# Minibinder design review: a bacterial DUF1906 domain-containing protein

Target sequence: MAAHGWNLLDVSSQSSADQLPGQTRGIMYVGDYDNSTCDWGVSDLALTAQVAAMAGDPKVAGYYFSDEPDPYACPSAPPQHRARSRLIHSLDPGKMTVMTMDSNSAQASLDQIPLWVGAADYVGLDPYPCYQNAPCNFAWIDAIIEAADRAGLSYWGVVQAFADATWRWPTAREERHMLCQWATSRESGYVVFSWTWAGQSLSNQSRLLRVLTHFNEGSAAKCRRHPR

Starting binder sequence: MSRRDYPAVLFNAELDPDYEAFLAYVDLETGERVLVKAREVDPAAIFTNPRYRVVRREFFRLEDGRWVRLKPRGRAL

Here is the predicted structure of the unmutated complex.
Amino acid sequence: MAAHGWNLLDVSSQSSADQLPGQTRGIMYVGDYDNSTCDWGVSDLALTAQVAAMAGDPKVAGYYFSDEPDPYACPSAPPQHRARSRLIHSLDPGKMTVMTMDSNSAQASLDQIPLWVGAADYVGLDPYPCYQNAPCNFAWIDAIIEAADRAGLSYWGVVQAFADATWRWPTAREERHMLCQWATSRESGYVVFSWTWAGQSLSNQSRLLRVLTHFNEGSAAKCRRHPR
Amino acid sequence: MSRRDYPAVLFNAELDPDYEAFLAYVDLETGERVLVKAREVDPAAIFTNPRYRVVRREFFRLEDGRWVRLKPRGRAL
């Protein structure tokens, strides 16, 4: 994984972060928001203990604390996220807070974007375009970017590098296309989902892995040849 | 200018390959909440249609005649 130029990996323990090779650092999973209870799965007390134990560790670059919270079922979720992000910052100053928001639910995704402004240092946007048995819907990525920029959101673009019952593997050309859509946006970074998923691995997708490796090595200049 | 300090993040979600994925969504015209097996629908027809709001993908494994919810580690969607 490190040989391909990713500088951050998700991790679930401080031990795993500390074992990362070279300059690679961890984004620490610290639980999730529960849409069924409209509350955190990990209490503020438990979170405090977890983050305080890791505070100042140079191998922990930041904290991932929420995956696609539902602001329609849970209208309190945006202020809850702003509060948890502030708590993490108070415990480990200088570290990033990261969440993702649902970017795949048509108008409901576009409408919720302004709610997440300030909810984390970076909001992952995951408008995966390549559904099974369909051409990739690249225009959807553009629609999400436009709405995020209008709202003033600080975001990371999440690219599709997996397959399951819903989404298919992108081709190498399709992967380059979506990488370039994000690279020419105002993104603050990008995320690849995923090294493994649903019994498959990106490690067995040599053409995609080559595209991603070249991108990580600074190939974004080619993207500017195809503006808009 | 080098993009080496640019966050280039790789996620590795762990999902047991012996799973069944369900798609939970709301039909905004009727208010009906629907739960279906993801493999039994055309996902593009649901995800891209503004008539629907996809609530969450849910993952289950059948154990001893009961569906047990799985929670993939890391990013699930």

All structures here are model-generated, and all binding effects are predicted from them rather than measured.

## 1. Y6I/L10F

Binder Y6, in a loop, hydrogen-bonds to target E187 and rests against E187 through Y190. Binder L10, in the first strand, contacts target M1, W6, L9, V192 and W195. The thing to know about Y6I/L10F is that it leaves the predicted interaction about where it was, so the starting design remains the incumbent.

I6 loses target E187 and Y190, while F10 trades L9 for S194 and L202. Both keep their backbone hydrogen bonds, which may matter more here than the side chains.

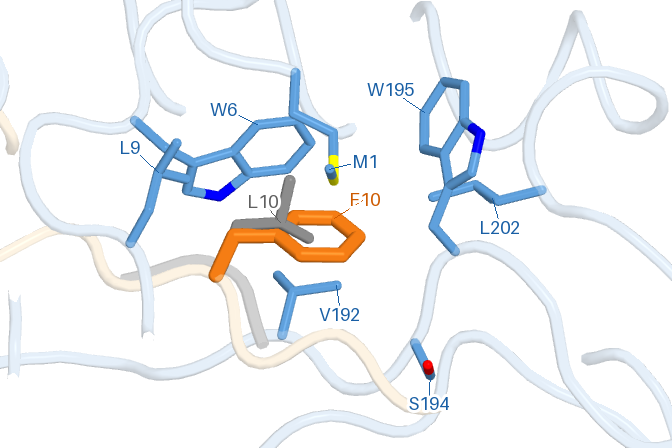
L10F among target M1, W6, L9, V192, S194, W195 and L202, with the old side chain gray, the new one orange and the target's residues blue. Dashes in these pictures mark polar contacts in a single prediction; the text goes by what most predictions agree on, which may be fewer bonds.

## 2. D16P

Binder D16 is a loop residue with no lasting contact with the target. Scored D16P. Predicted verdict: a gain, and it becomes the incumbent.

P16 only grazes target A198 and G199, but its neighbour L15 adds a backbone hydrogen bond to A198. Proline restricts backbone rotation, so it probably helps by holding the loop in a shape that suits the target.

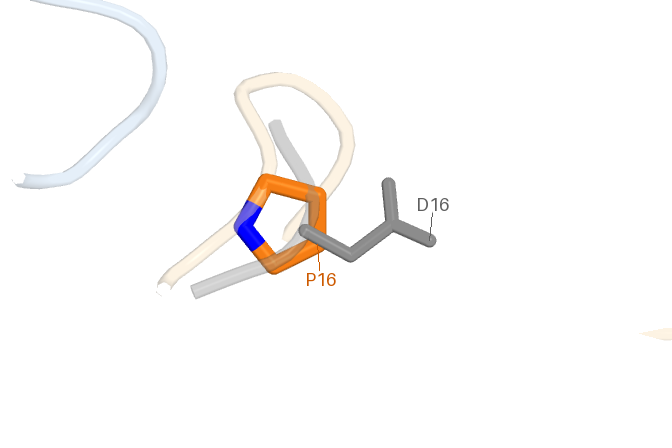
D16P, with no target residue near enough to be drawn.

## 3. A44S/P50F

Binder A44, in the helix, lightly touches target Y131, and loop residue P50 brushes target A106. If A44S/P50F is tested, it should come out far behind the incumbent, which stays.

Neither new residue holds a contact, but such small losses hardly explain the drop. Serine favors helices less than alanine, and removing proline loosens a loop, so either edit might disturb the binder's own shape.

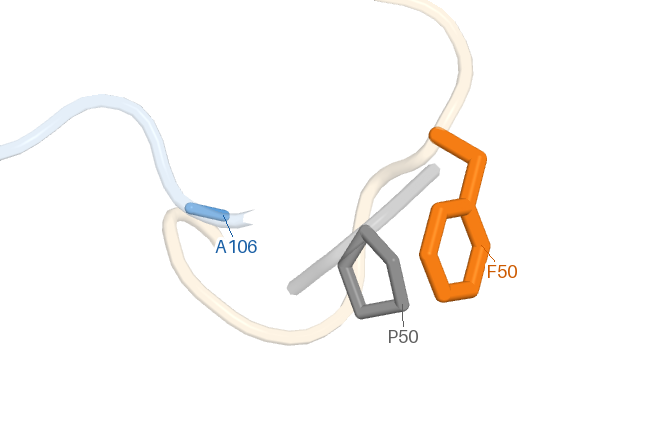
P50F beside target A106.

## 4. S2W/P16S

Binder S2, near the N-terminus, has no regular partner, and P16 sits at the edge of target A198 and G199. The thing to know about S2W/P16S is that it weakens the predicted interaction, and it is not kept.

W2 finds target A220, and S16 makes the same faint contacts as proline. Lost loop rigidity would fit trial 2, although the tryptophan could also contribute.

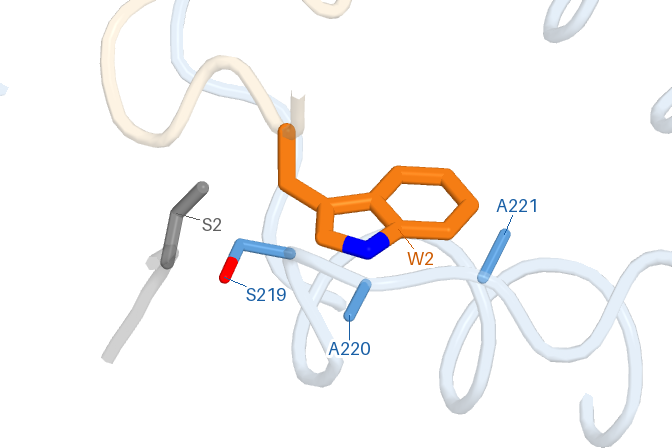
S2W near target S219, A220 and A221, with the old binder laid onto the new pose.

## 5. R73K/R75E

Both arginines lie in the binder's C-terminal loop. R73 forms a salt bridge with target D10, hydrogen-bonds to S12 and contacts Y29. R75 pairs with target D32 and D67 and leans on W197. Scored R73K/R75E. Predicted verdict: a loss, so the incumbent holds.

K73 keeps target D10 and Y29 but drops S12. E75 gives up both salt bridges and brings a negative charge close to target D32. Repulsion is a plausible cause, though the edits are not separated here.

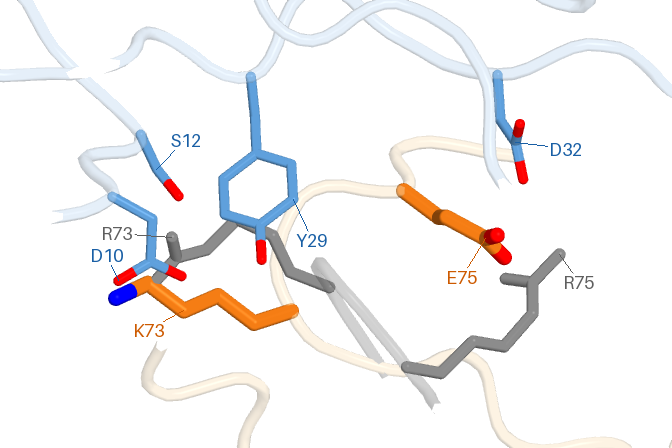
R75E and R73K near target D10, S12, Y29 and D32, with the old binder laid onto the new pose.

## 6. L10A

Binder L10 lies against target M1, W6, L9, V192 and W195, and its backbone pairs with L8 and D10. If L10A is tested, it should come out about level with the incumbent, which is retained.

A10 touches only target W6, yet the backbone pairing survives. Together with the phenylalanine in trial 1, this suggests that the position contributes mainly through its main chain.

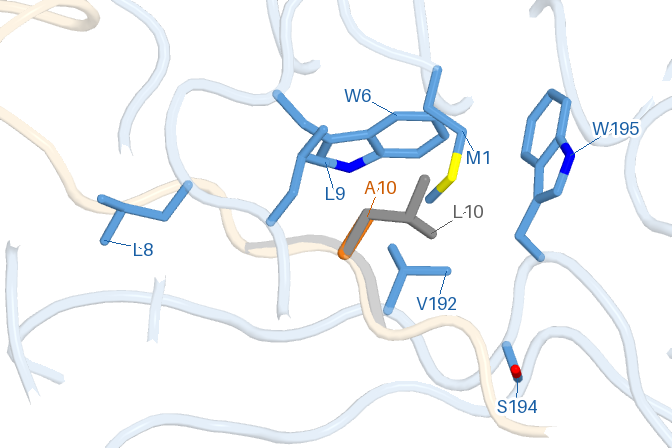
L10A among target M1, W6, L8, L9, V192, S194 and W195.

## 7. A13G

Binder A13, just past the first strand, sits against target F193 and W197, with backbone hydrogen bonds to S194 and T196. The thing to know about A13G is that it strengthens the predicted interaction, making it the new incumbent.

G13 gives up both aromatic contacts, keeps the hydrogen bonds and adds one to the backbone of target T196. Having no side chain probably lets the loop approach more closely or turn more easily.

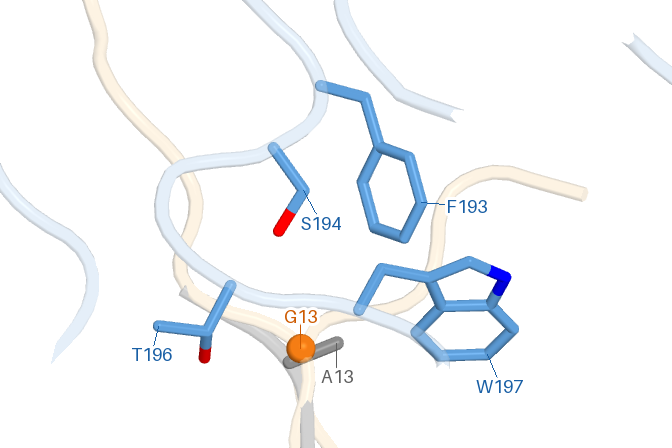
A13G beside target F193, S194, T196 and W197.

## 8. N12D

Binder loop residue N12 hydrogen-bonds to the side chain and backbone of target T196, contacts W195 and bonds to D10 through its own backbone. Scored N12D. Predicted verdict: neutral, and N12 stays.

D12 preserves all of these interactions. Aspartate has nearly the same shape and also accepts hydrogen bonds, which seems to be enough here.

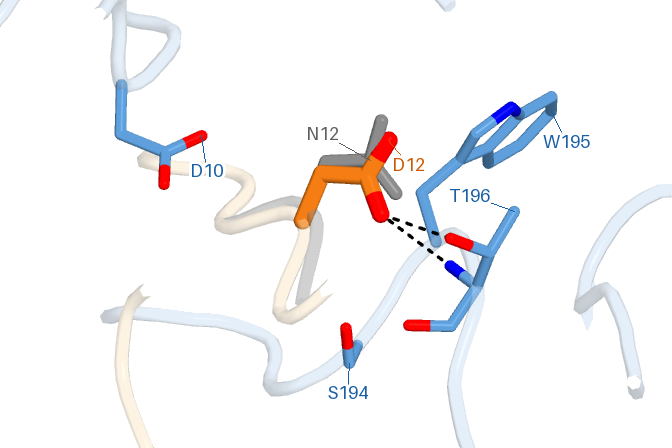
N12D beside target D10, S194, W195 and T196.

## 9. E14D/L77R

Binder loop residue E14 just reaches target W197. The C-terminal L77 lies against target Y128, F162, F193 and W197, with a backbone hydrogen bond to E68. If E14D/L77R is tested, it should come out ahead of the incumbent, and both edits carry forward.

D14 remains peripheral. R77 leaves the aromatic cluster to form salt bridges with target E68 and D102, plus a hydrogen bond to the E68 backbone. A long, positive side chain suits this acidic patch and is the likelier source of the gain, but neither edit is tried alone.

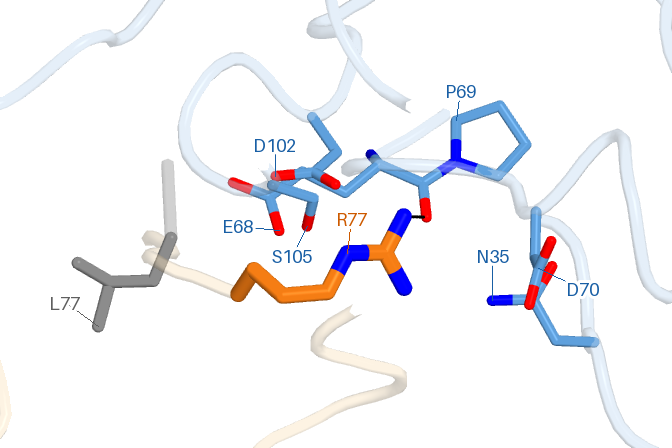
L77R near target N35, E68, P69, D70, D102 and S105, with the old binder laid onto the new pose.

## 10. N12D/R73K

Binder N12 bonds to target D10 and T196 and touches W195. In this incumbent, R73 hydrogen-bonds to target S12 and contacts Y29. The thing to know about N12D/R73K is that it weakens the modelled interaction, so it is set aside.

D12 keeps its contacts, but K73 loses target Y29 and only skims S12. Nearby, binder A76 loses target Y128 and R77 loses its bond to the E68 backbone. A looser C-terminal loop may be responsible.

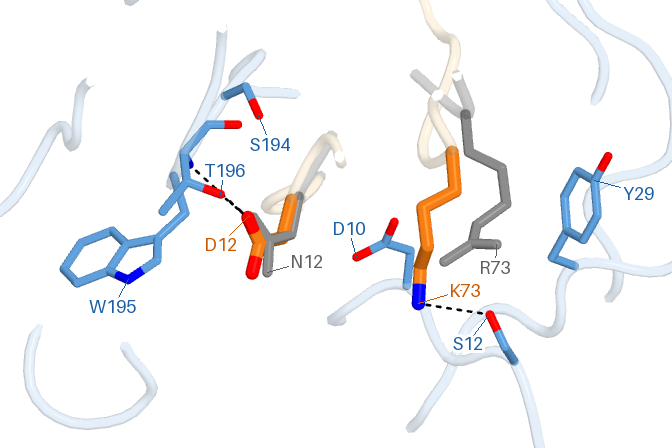
N12D and R73K with target D10, S12, Y29, S194, W195 and T196.

## 11. F47E

Binder F47 projects from the helix onto target N104, Y131, T166 and W167. Scored F47E. Predicted verdict: a loss, and F47 stays.

E47 gains hydrogen bonds to target Y131 and the A106 backbone, but loses T166 and W167. Binder G13 also loses its bonds to target T196. The new polar contacts apparently cannot replace a broad hydrophobic ring on this partly aromatic surface.

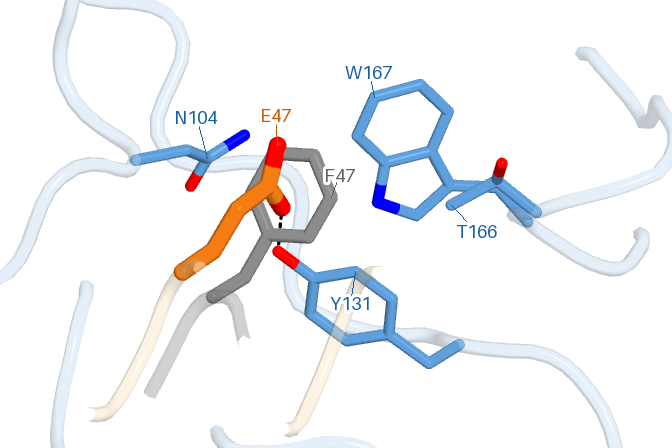
F47E beside target N104, Y131, T166 and W167.

## 12. R57I

Binder R57, in the fourth strand, forms a salt bridge with target D164, hydrogen-bonds to T166 and rests on W167. If R57I is tested, it should come out roughly level with the incumbent, which is unchanged.

I57 keeps only target W167, while binder F59 regains contact with W197. The salt bridge may add little, or nonpolar contact may make up for it.

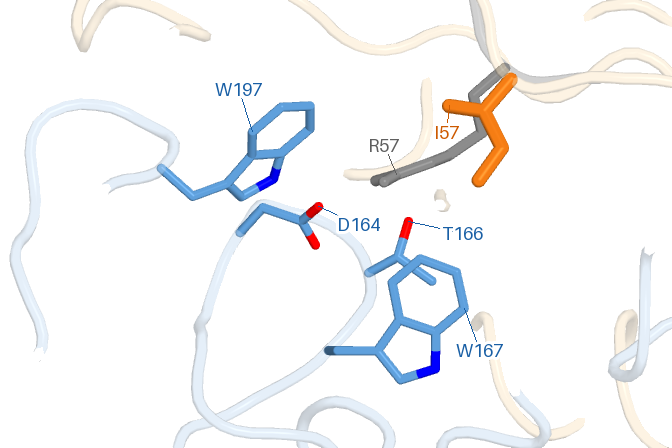
R57I near target D164, T166, W167 and W197.

## 13. P16L

Binder P16 makes only glancing contact with target A198 and G199. The thing to know about P16L is that it greatly weakens the predicted interaction, so proline remains.

L16 touches the same residues just as lightly, and local contacts do not explain the drop. Proline now outperforms aspartate and leucine in single edits, and the serine variant also trailed. This points to backbone restraint rather than hydrophobicity.

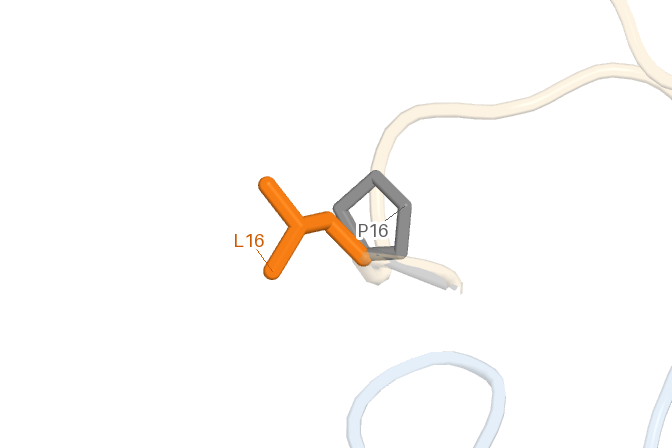
P16L, with no target residue close enough to appear.

## 14. P43D/R77E

Binder P43, in the helix, contacts target Y131 and T166, and R77 pairs with target E68 and D102. Scored P43D/R77E. Predicted verdict: a loss, and neither edit is kept.

D43 hydrogen-bonds to target T166 but loses Y131. E77 has no persistent contact at all, as expected of an acid offered to an acidic patch. This fits trial 9, though D43 may share the cost.

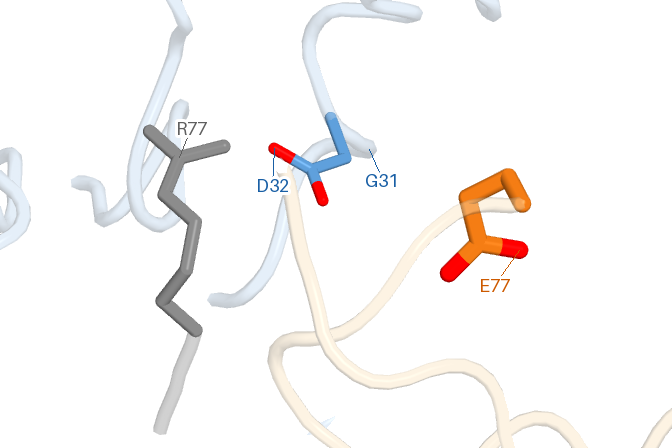
R77E near target G31 and D32, with the old binder laid onto the new pose.

## 15. R73K

Binder R73 hydrogen-bonds to target S12 and lies against Y29. If R73K is tested alone, it should come out about even with the incumbent, so arginine stays.

K73 exchanges those contacts for a salt bridge with target D10, which may compensate. This makes R75E the stronger suspect in trial 5, although the incumbent has since changed. It also shows that neither edit from trial 10 hurts alone, so small costs may add up in that pair.

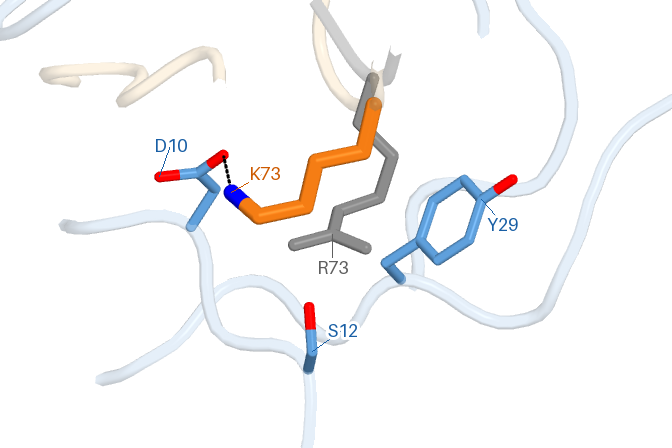
R73K beside target D10, S12 and Y29.

## 16. M1F

Binder M1, at the N-terminal tip, has no stable contact with the target. The thing to know about M1F is that it leaves the predicted interaction essentially alone, and it is not adopted.

F1 reaches target A183. A small contact at the end of a presumably mobile tail seems to be worth little.

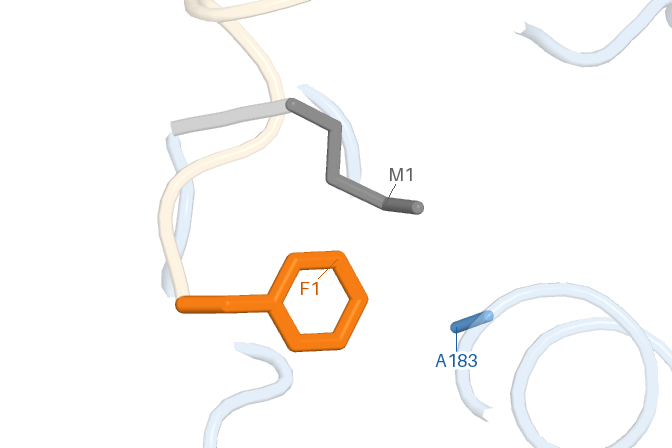
M1F beside target A183, with the old binder laid onto the new pose.

## 17. G13N

Binder G13 hydrogen-bonds through its backbone to target S194 and T196. Scored G13N. Predicted verdict: a large loss, and glycine stays.

N13 touches target F193 and W197, as alanine did, and keeps S194, but its bonds to T196 are gone. The order of glycine, then alanine, then asparagine suggests that added bulk keeps the loop from seating against T196.

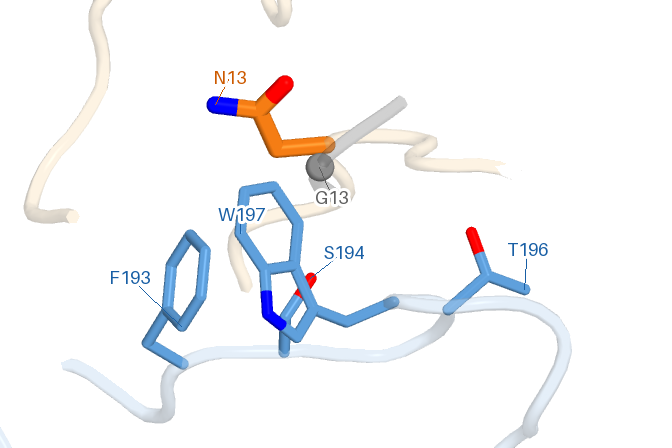
G13N beside target F193, S194, T196 and W197.

## 18. F59N/R75K

Binder F59, in the fourth strand, brushes target W197, and R75 now makes a backbone hydrogen bond to target Y128. If F59N/R75K is tested, it should come out behind the incumbent, which stands.

N59 has no lasting contact, and K75 turns to target Y64 and F193. Binder A76 loses target Y128, and R77 loses its bond to the E68 backbone. The tail may be displaced, or the strand may miss its hydrophobic residue; the pair cannot distinguish these.

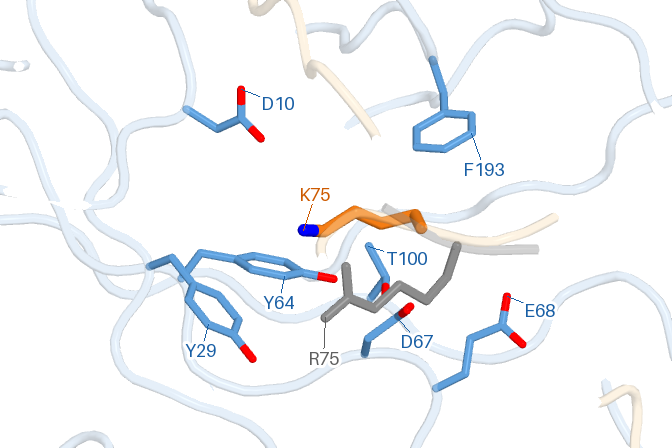
R75K near target D10, Y29, Y64, D67, E68, T100 and F193.

## The final design

The best design carries A13G, E14D, D16P and L77R. It is predicted to bind far better than the start, and its interface is modelled with confidence.

Final binder sequence: MSRRDYPAVLFNGDLPPDYEAFLAYVDLETGERVLVKAREVDPAAIFTNPRYRVVRREFFRLEDGRWVRLKPRGRAR

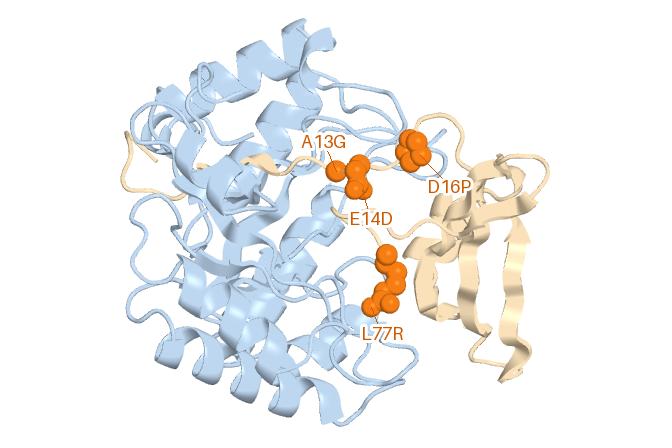
The whole final complex, with the target pale blue, the binder pale orange and the side chains that differ from the start as orange spheres.

## What the predictions favor

The predictions favor a binder whose residues 7 to 11 pair through their backbone with target N7, L8, D10, Y190, V192 and W195. Binder V9 and F11 add hydrophobic contacts, though neither is varied, and position 10 tolerates alanine.

The following loop is more selective. It does best with glycine at 13, against target S194 and T196, and proline at 16. Position 12 accepts asparagine or, as a lone edit, aspartate.

Elsewhere, the models prefer phenylalanine to glutamate at binder 47, facing target Y131 and W167. Paired edits suggest keeping arginine at 77, for target E68 and D102, and at 75. Binder positions 1, 57 and 73 each tolerate the single substitution tried.

The changes to avoid are bulk at binder 13, replacing P16, and acids at 47 or, less certainly, at 75 and 77. A44S/P50F and F59N/R75K also lower predicted binding as pairs, and N12D/R73K shows that individually neutral edits need checking together.